The target is a bacterial (2Fe-2S)-binding protein: MVTTDDKRQVAVTIRHQGDERVHKLRRGLGFQALAAAAPTPIEFDCRAADCGICVIRVTEHPEHLSPPTTGERDFLTAMRAAPDERLACQCRVLGDVTVEVDDYGPG

The starting binder is a nanobody, numbered sequentially along its chain: EVQLVESGGGLVQAGESLRLSCAASGSVSDILYMGWYRQPPGKQREGVAAINFLDTTYYAESVKGRFAISKANAKNTVYLQMNSLRPEDTAVYYCKVKLRYRSYWGQGTQVTVSS

In silico complex, binder last:
Amino acid sequence: MVTTDDKRQVAVTIRHQGDERVHKLRRGLGFQALAAAAPTPIEFDCRAADCGICVIRVTEHPEHLSPPTTGERDFLTAMRAAPDERLACQCRVLGDVTVEVDDYGPG
Amino acid sequence: EVQLVESGGGLVQAGESLRLSCAASGSVSDILYMGWYRQPPGKQREGVAAINFLDTTYYAESVKGRFAISKANAKNTVYLQMNSLRPEDTAVYYCKVKLRYRSYWGQGTQVTVSS
Repeated sequence: MVTTDDKRQVAVTIRHQGDERVHKLRRGLGFQALAAAAPTPIEFDCRAADCGICVIRVTEHPEHLSPPTTGERDFLTAMRAAPDERLACQCRVLGDVTVEVDDYGPG
Repeated sequence: EVQLVESGGGLVQAGESLRLSCAASGSVSDILYMGWYRQPPGKQREGVAAINFLDTTYYAESVKGRFAISKANAKNTVYLQMNSLRPEDTAVYYCKVKLRYRSYWGQGTQVTVSS
């Protein structure tokens, strides 16, 4: 598992409904790139910090995500986000990180 | 805990209109996003229209100009006005409500458009 590529790849752990899955992602890519490789519970719609569907909680290593963009900060302020919440569509992943998603399917 | 009640579906002829409603009740506070998804027969569920807490709206390309989403914040209710209905709009329509920490889905309401 550990190789020279470890410096270029990061582990993204996603917790959802009591389940936990670890994904590998090239450092510097966004969470959207995970959906291209494998299904994830993180939803996207606008991808421009306008809708809020992609909100995640960052439970470990929030410092490993790129700083919030201006639009992201404005949206998070408007929604009165908790300190650990981010808009996934606005993040680049720069190190190992753990996030939680609490979406439920159709009832 | 949040409950969603959808209404307004039914059987109509092509060219007619329907209005869907979805009312959220229970521990509702700080709703970020309300929207409609649909699942046509034998196909995957797809997004139709949404409105967020800033009143920004989003529409699938296939419904732009025909469907209009709106909400009544005091009632925590979202509406979908569906005009110029086509047989291709036949689907089970689901309401979705996202609070900042959770999403909730309605049970679905059938819309059938006959030619």

Every structure and binding effect described here is computed, not measured.

Asp30 to Phe, in the binder's CDR1, is a large predicted gain for binding. The aspartate's salt bridge with target Arg80 gives way to a ring resting on the target's helical Met79, and binder Leu32 gains contact with target Gly52, Val55 and Phe75. Nonpolar packing seems worth more here than the charge pair. This variant becomes the baseline.

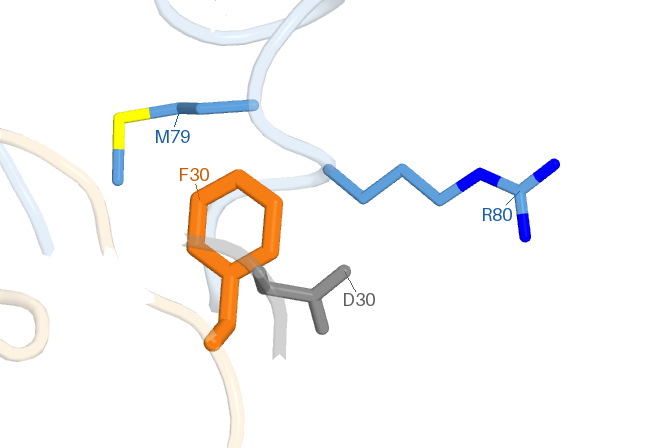
Asp30 to Phe, with the old side chain in gray, the new one in orange, and target Met79 and Arg80 in blue. Each close-up shows one of several predicted models, with close polar atoms joined by dashes; the text counts only contacts that most of the models share.

With Tyr104 to Asn, in CDR3, predicted binding worsens sharply. The binder's tyrosine lies against the target's own Tyr104, whereas asparagine finds no lasting partner, and binder Lys98, Arg102 and Gln107 lose contacts too. The ring probably helps seat the loop. The baseline stands.

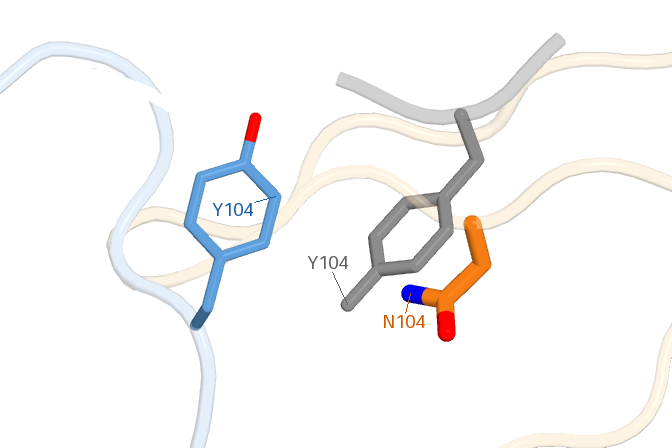
Binder Tyr104 to Asn, beside target Tyr104.

Swapped into the baseline, Phe53 to Tyr in CDR2 severely impairs modelled binding. Phenylalanine sits against Phe75, Ala78 and Met79 on the target's helix, while the variant cannot be placed with confidence. The added hydroxyl may be too bulky or too polar for this patch, and the edit is dropped.

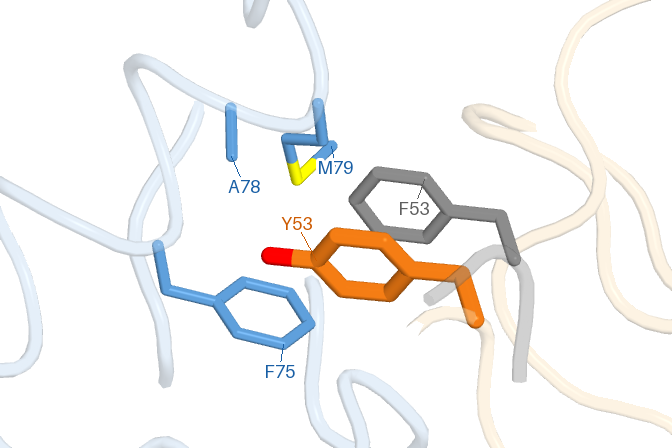
Phe53 to Tyr, with target Phe75, Ala78 and Met79.

For this binder, Lys98 to Trp in CDR3 is predicted to hinder binding greatly. Lysine lies along target Ile53 and Val55 and hydrogen-bonds to the Ile53 backbone. Tryptophan yields no reliable pose, perhaps because a rigid ring cannot mimic a slender chain with a polar tip. Lysine stays.

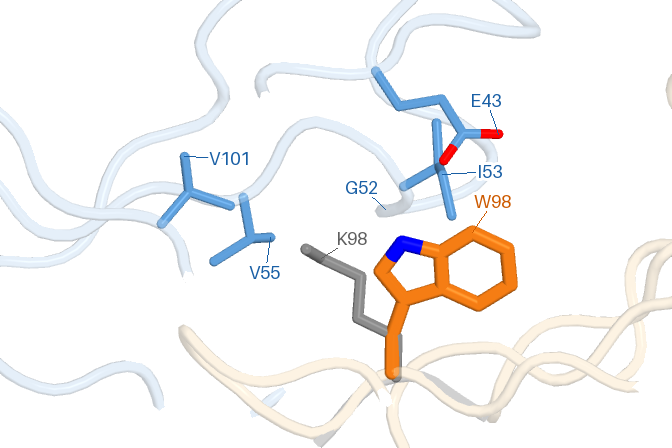
Lys98 to Trp, with the variant laid onto the earlier design's pose, among target Glu43, Gly52, Ile53, Val55 and Val101.

Where Arg100 to Leu is made in CDR3, computed affinity falls steeply. Arginine forms a salt bridge with target Glu85 and hydrogen-bonds to the backbone of target Met79 and Arg80. Leucine merely leans on Glu85, and binder Trp105 loses its hydrogen bond to target Asp103. A nonpolar group is probably a poor neighbor for the carboxylate. The baseline is unchanged.

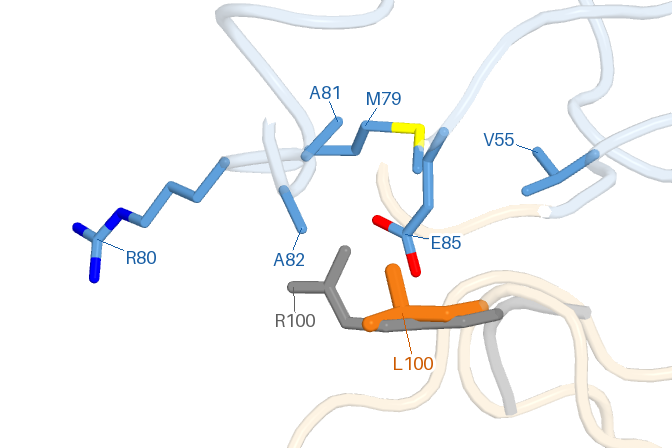
Arg100 to Leu, with target residues including Met79, Arg80 and Glu85.

In silico, the affinity of the Tyr101 to Asn variant declines relative to the baseline. This CDR3 tyrosine covers the target's strand residues Val55, Ile56, Arg57 and Glu100, and pairs backbone to backbone with target Asp102. Asparagine only grazes target Glu85 and Asp103, suggesting that the broad ring anchors the loop. The edit is set aside.

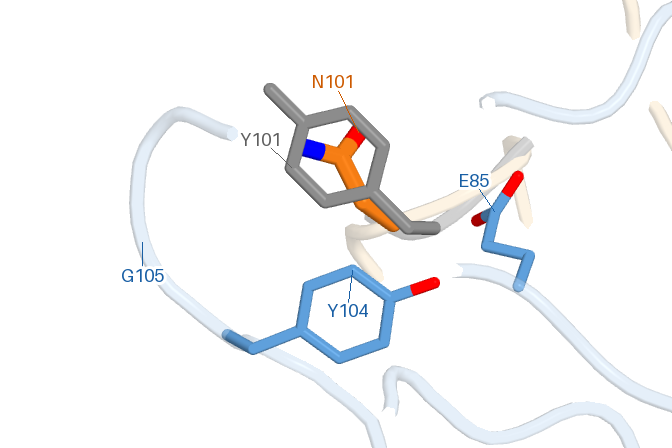
Tyr101 to Asn, with the old binder laid onto the new pose, near target Glu85, Tyr104 and Gly105.

Leu54 to Val, in CDR2, is a large predicted loss for binding. Leucine reaches target Phe75, but the shorter valine holds no steady contact. Binder Asn52 and Tyr58 also lose hydrogen bonds to the backbone of target Cys51, so leucine's reach may steady the whole loop. Leucine is retained.

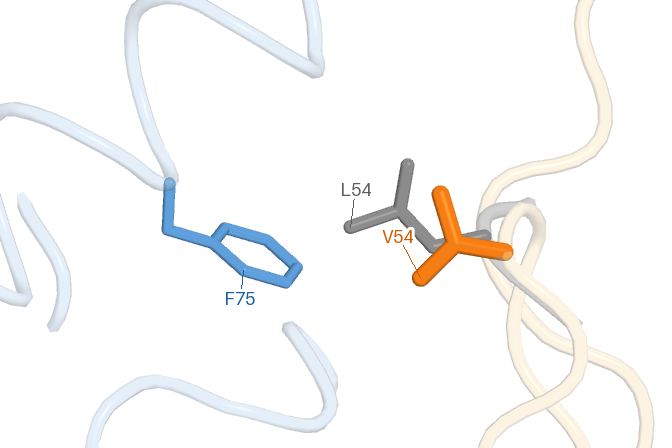
Leu54 to Val, beside target Phe75.

With binder Tyr104 to Pro, modelled binding worsens greatly. The contact with target Tyr104 gives way to an uncertain pose. Like asparagine, proline removes the aromatic ring, and it may also distort the backbone. The baseline stands.

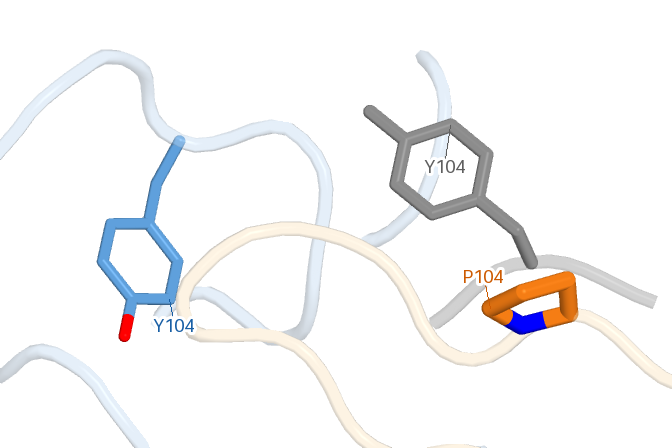
Binder Tyr104 to Pro, next to target Tyr104.

Introduced into the baseline, Lys98 to Leu strongly impairs predicted binding. Leucine might seem a match for target Ile53 and Val55, yet no dependable pose emerges. Its side chain cannot donate a hydrogen bond to the Ile53 backbone, which suggests that nonpolar contact alone is insufficient. The edit is discarded.

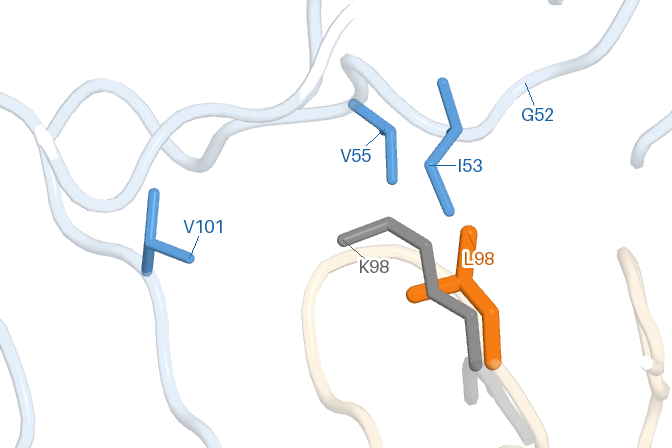
Lys98 to Leu, with target Gly52, Ile53, Val55 and Val101.

For this binder, Phe53 to Leu is expected to hinder binding severely. The contacts with target Phe75, Ala78 and Met79 give way to an unresolved pose. Taken with the tyrosine variant, this suggests that the helix selects for a flat, wholly nonpolar ring. Phenylalanine remains.

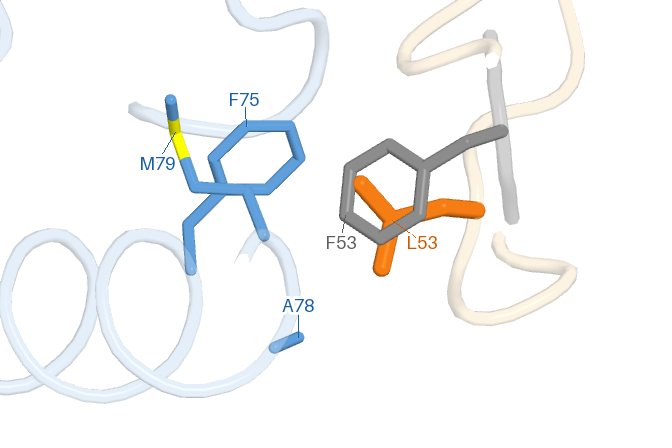
Phe53 to Leu, against target Phe75, Ala78 and Met79.

Where Lys98 to Thr is made, predicted affinity drops far below the baseline, and the placement is again uncertain. Threonine can donate a hydrogen bond, but is probably too short to span target Ile53 and Val55 as lysine does. Length, flexibility and a charged tip may all matter, and lysine is kept.

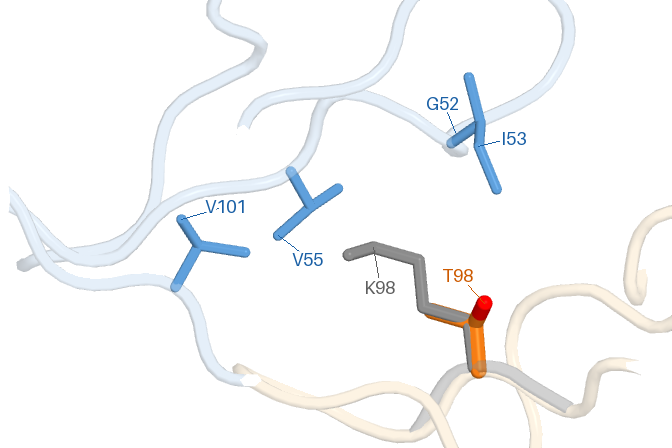
Lys98 to Thr, with the variant laid onto the earlier design's pose, near target Gly52, Ile53, Val55 and Val101.

In silico, the affinity of the Arg102 to Ser variant declines sharply. This CDR3 arginine forms a salt bridge with target Asp102 and lies against target Tyr104, while serine just brushes target Asp102 and Asp103. Binder Leu32 also loses target Gly52 and Phe75, hinting that the long side chain supports the wider fit. The baseline holds.

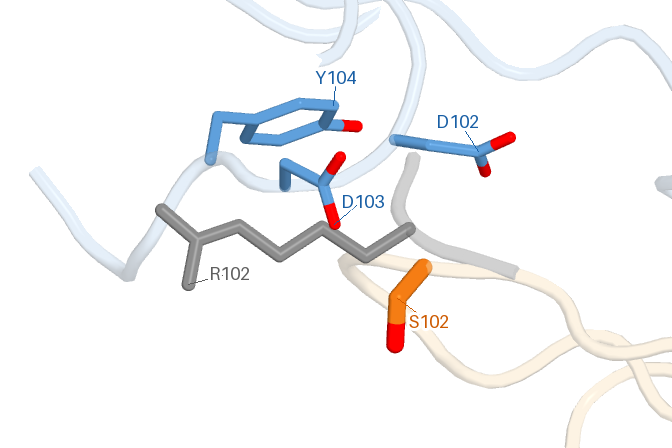
Arg102 to Ser, with target Asp102, Asp103 and Tyr104.

Tyr58 to Phe, in CDR2, is a predicted gain for binding. Tyrosine touches the target's loop residues Cys46, Asp50 and Cys51 and hydrogen-bonds to the backbone of the latter two. Phenylalanine keeps only the packing on Asp50 and Cys51, while binder Ser103 gains contact with target Asp103. These contacts do not readily explain the gain, though the hydroxyl is apparently dispensable. The variant becomes the baseline.

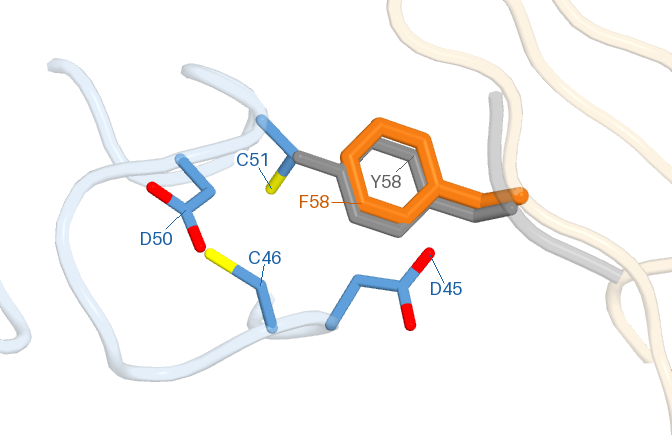
Tyr58 to Phe, with target Asp45, Cys46, Asp50 and Cys51.

With Tyr101 to Arg, computed binding worsens markedly. Arginine gains a salt bridge with target Glu85, but gives up most of the tyrosine's strand contacts and the backbone pairing with target Asp102. It also brings a positive charge close to target Arg57, and repulsion probably compounds the loss of the ring. Tyrosine stays.

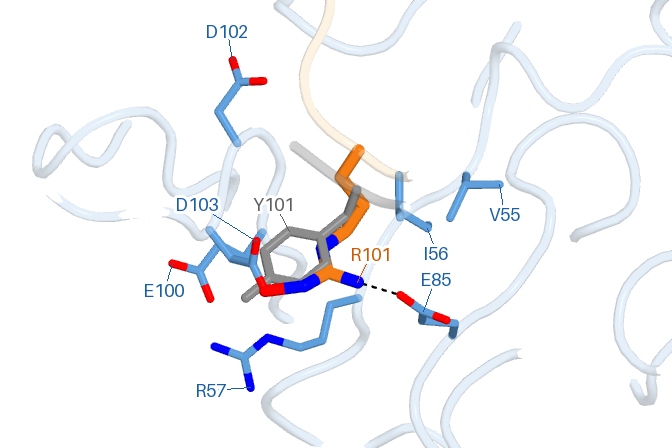
Tyr101 to Arg, among target residues including Arg57, Glu85 and Asp102.

Swapped into the baseline, Lys96 to Pro in CDR3 impairs predicted binding. Lysine's salt bridge with target Glu43 disappears, proline makes no stable contact, and the binder's framework Tyr37 loses its hold on Glu43 as well. The lost charge pair and a constrained backbone could both contribute. The edit is not kept.

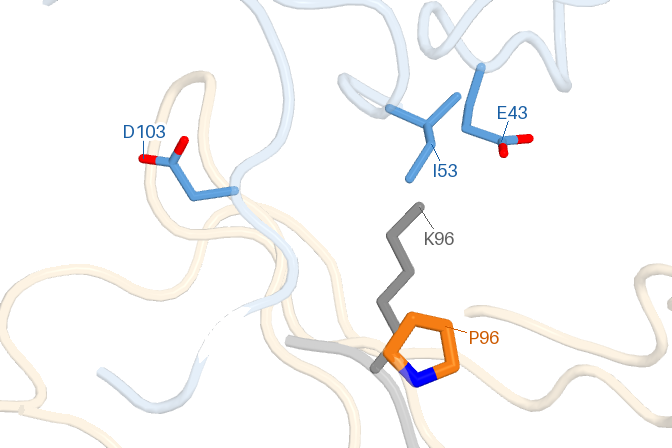
Lys96 to Pro, with target Glu43, Ile53 and Asp103.

For this binder, Arg100 to Ser is predicted to help binding. Arginine's salt bridge with target Glu85 and its bonds to the target's Met79 and Arg80 backbone give way to a hydrogen bond from serine to Glu85. Binder Tyr101 meanwhile trades target Val55 for Val101. Set beside the leucine variant, this suggests that Glu85 needs a polar partner, which can be small and uncharged. The variant becomes the baseline.

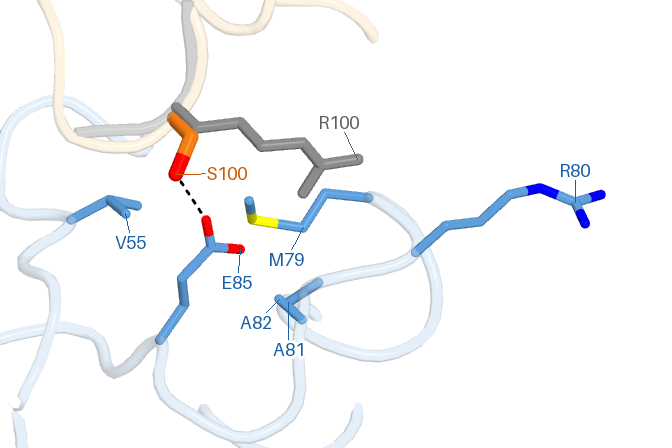
Arg100 to Ser, with target residues including Met79, Arg80 and Glu85.

Where Tyr101 to Ser is made, modelled affinity falls a long way. Serine keeps the backbone pairing with target Asp102 and touches target Val55 and Ile56, but loses target Arg57, Glu100 and Val101. Binder Lys98 also loses its hydrogen bond to target Ile53. Backbone pairing apparently cannot make up for the ring, and the baseline stands.

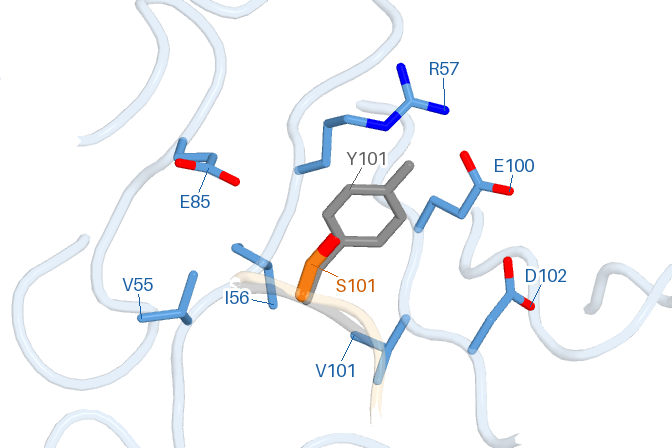
Tyr101 to Ser, among target residues including Ile56, Arg57, Glu100, Val101 and Asp102.

The best design overall carries Asp30 to Phe, Tyr58 to Phe and Arg100 to Ser. It has a confidently modelled interface and is predicted to bind far better than the starting nanobody.

Its sequence is: EVQLVESGGGLVQAGESLRLSCAASGSVSFILYMGWYRQPPGKQREGVAAINFLDTTFYAESVKGRFAISKANAKNTVYLQMNSLRPEDTAVYYCKVKLSYRSYWGQGTQVTVSS

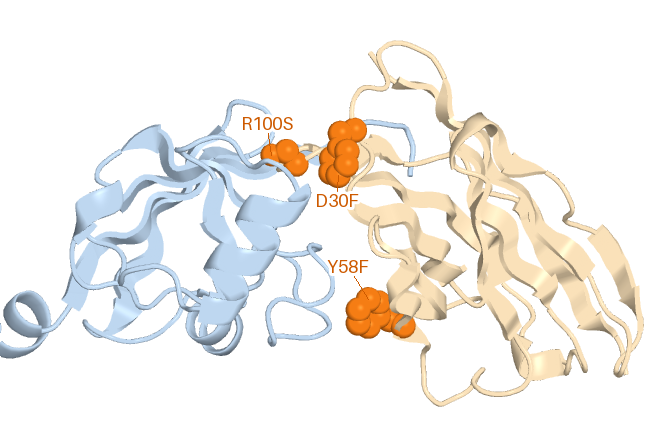
The whole final complex, with the target in pale blue, the binder in pale orange, and side chains that differ from the start as orange spheres.

The predictions favor nonpolar cover for the target's helix at Phe75, Ala78 and Met79, supplied by binder Phe30, Leu32, Phe53 and Leu54. Against the target's Asp50 and Cys51 loop, they prefer phenylalanine to tyrosine at binder position 58. Along the target's strands, they favor tyrosines at binder positions 101 and 104, with a long arginine at 102. The preferred polar partners are binder Lys96 for target Glu43, Lys98 for the target backbone at Ile53 and Val55, and a small serine at 100 for target Glu85.

On the binder, the predictions argue against altering the ring at 53, shortening Leu54 or Arg102, replacing Lys98, stripping the rings from 101 or 104, and putting proline at 96. They also disfavor leucine beside target Glu85 and a positive charge at binder position 101, next to target Arg57.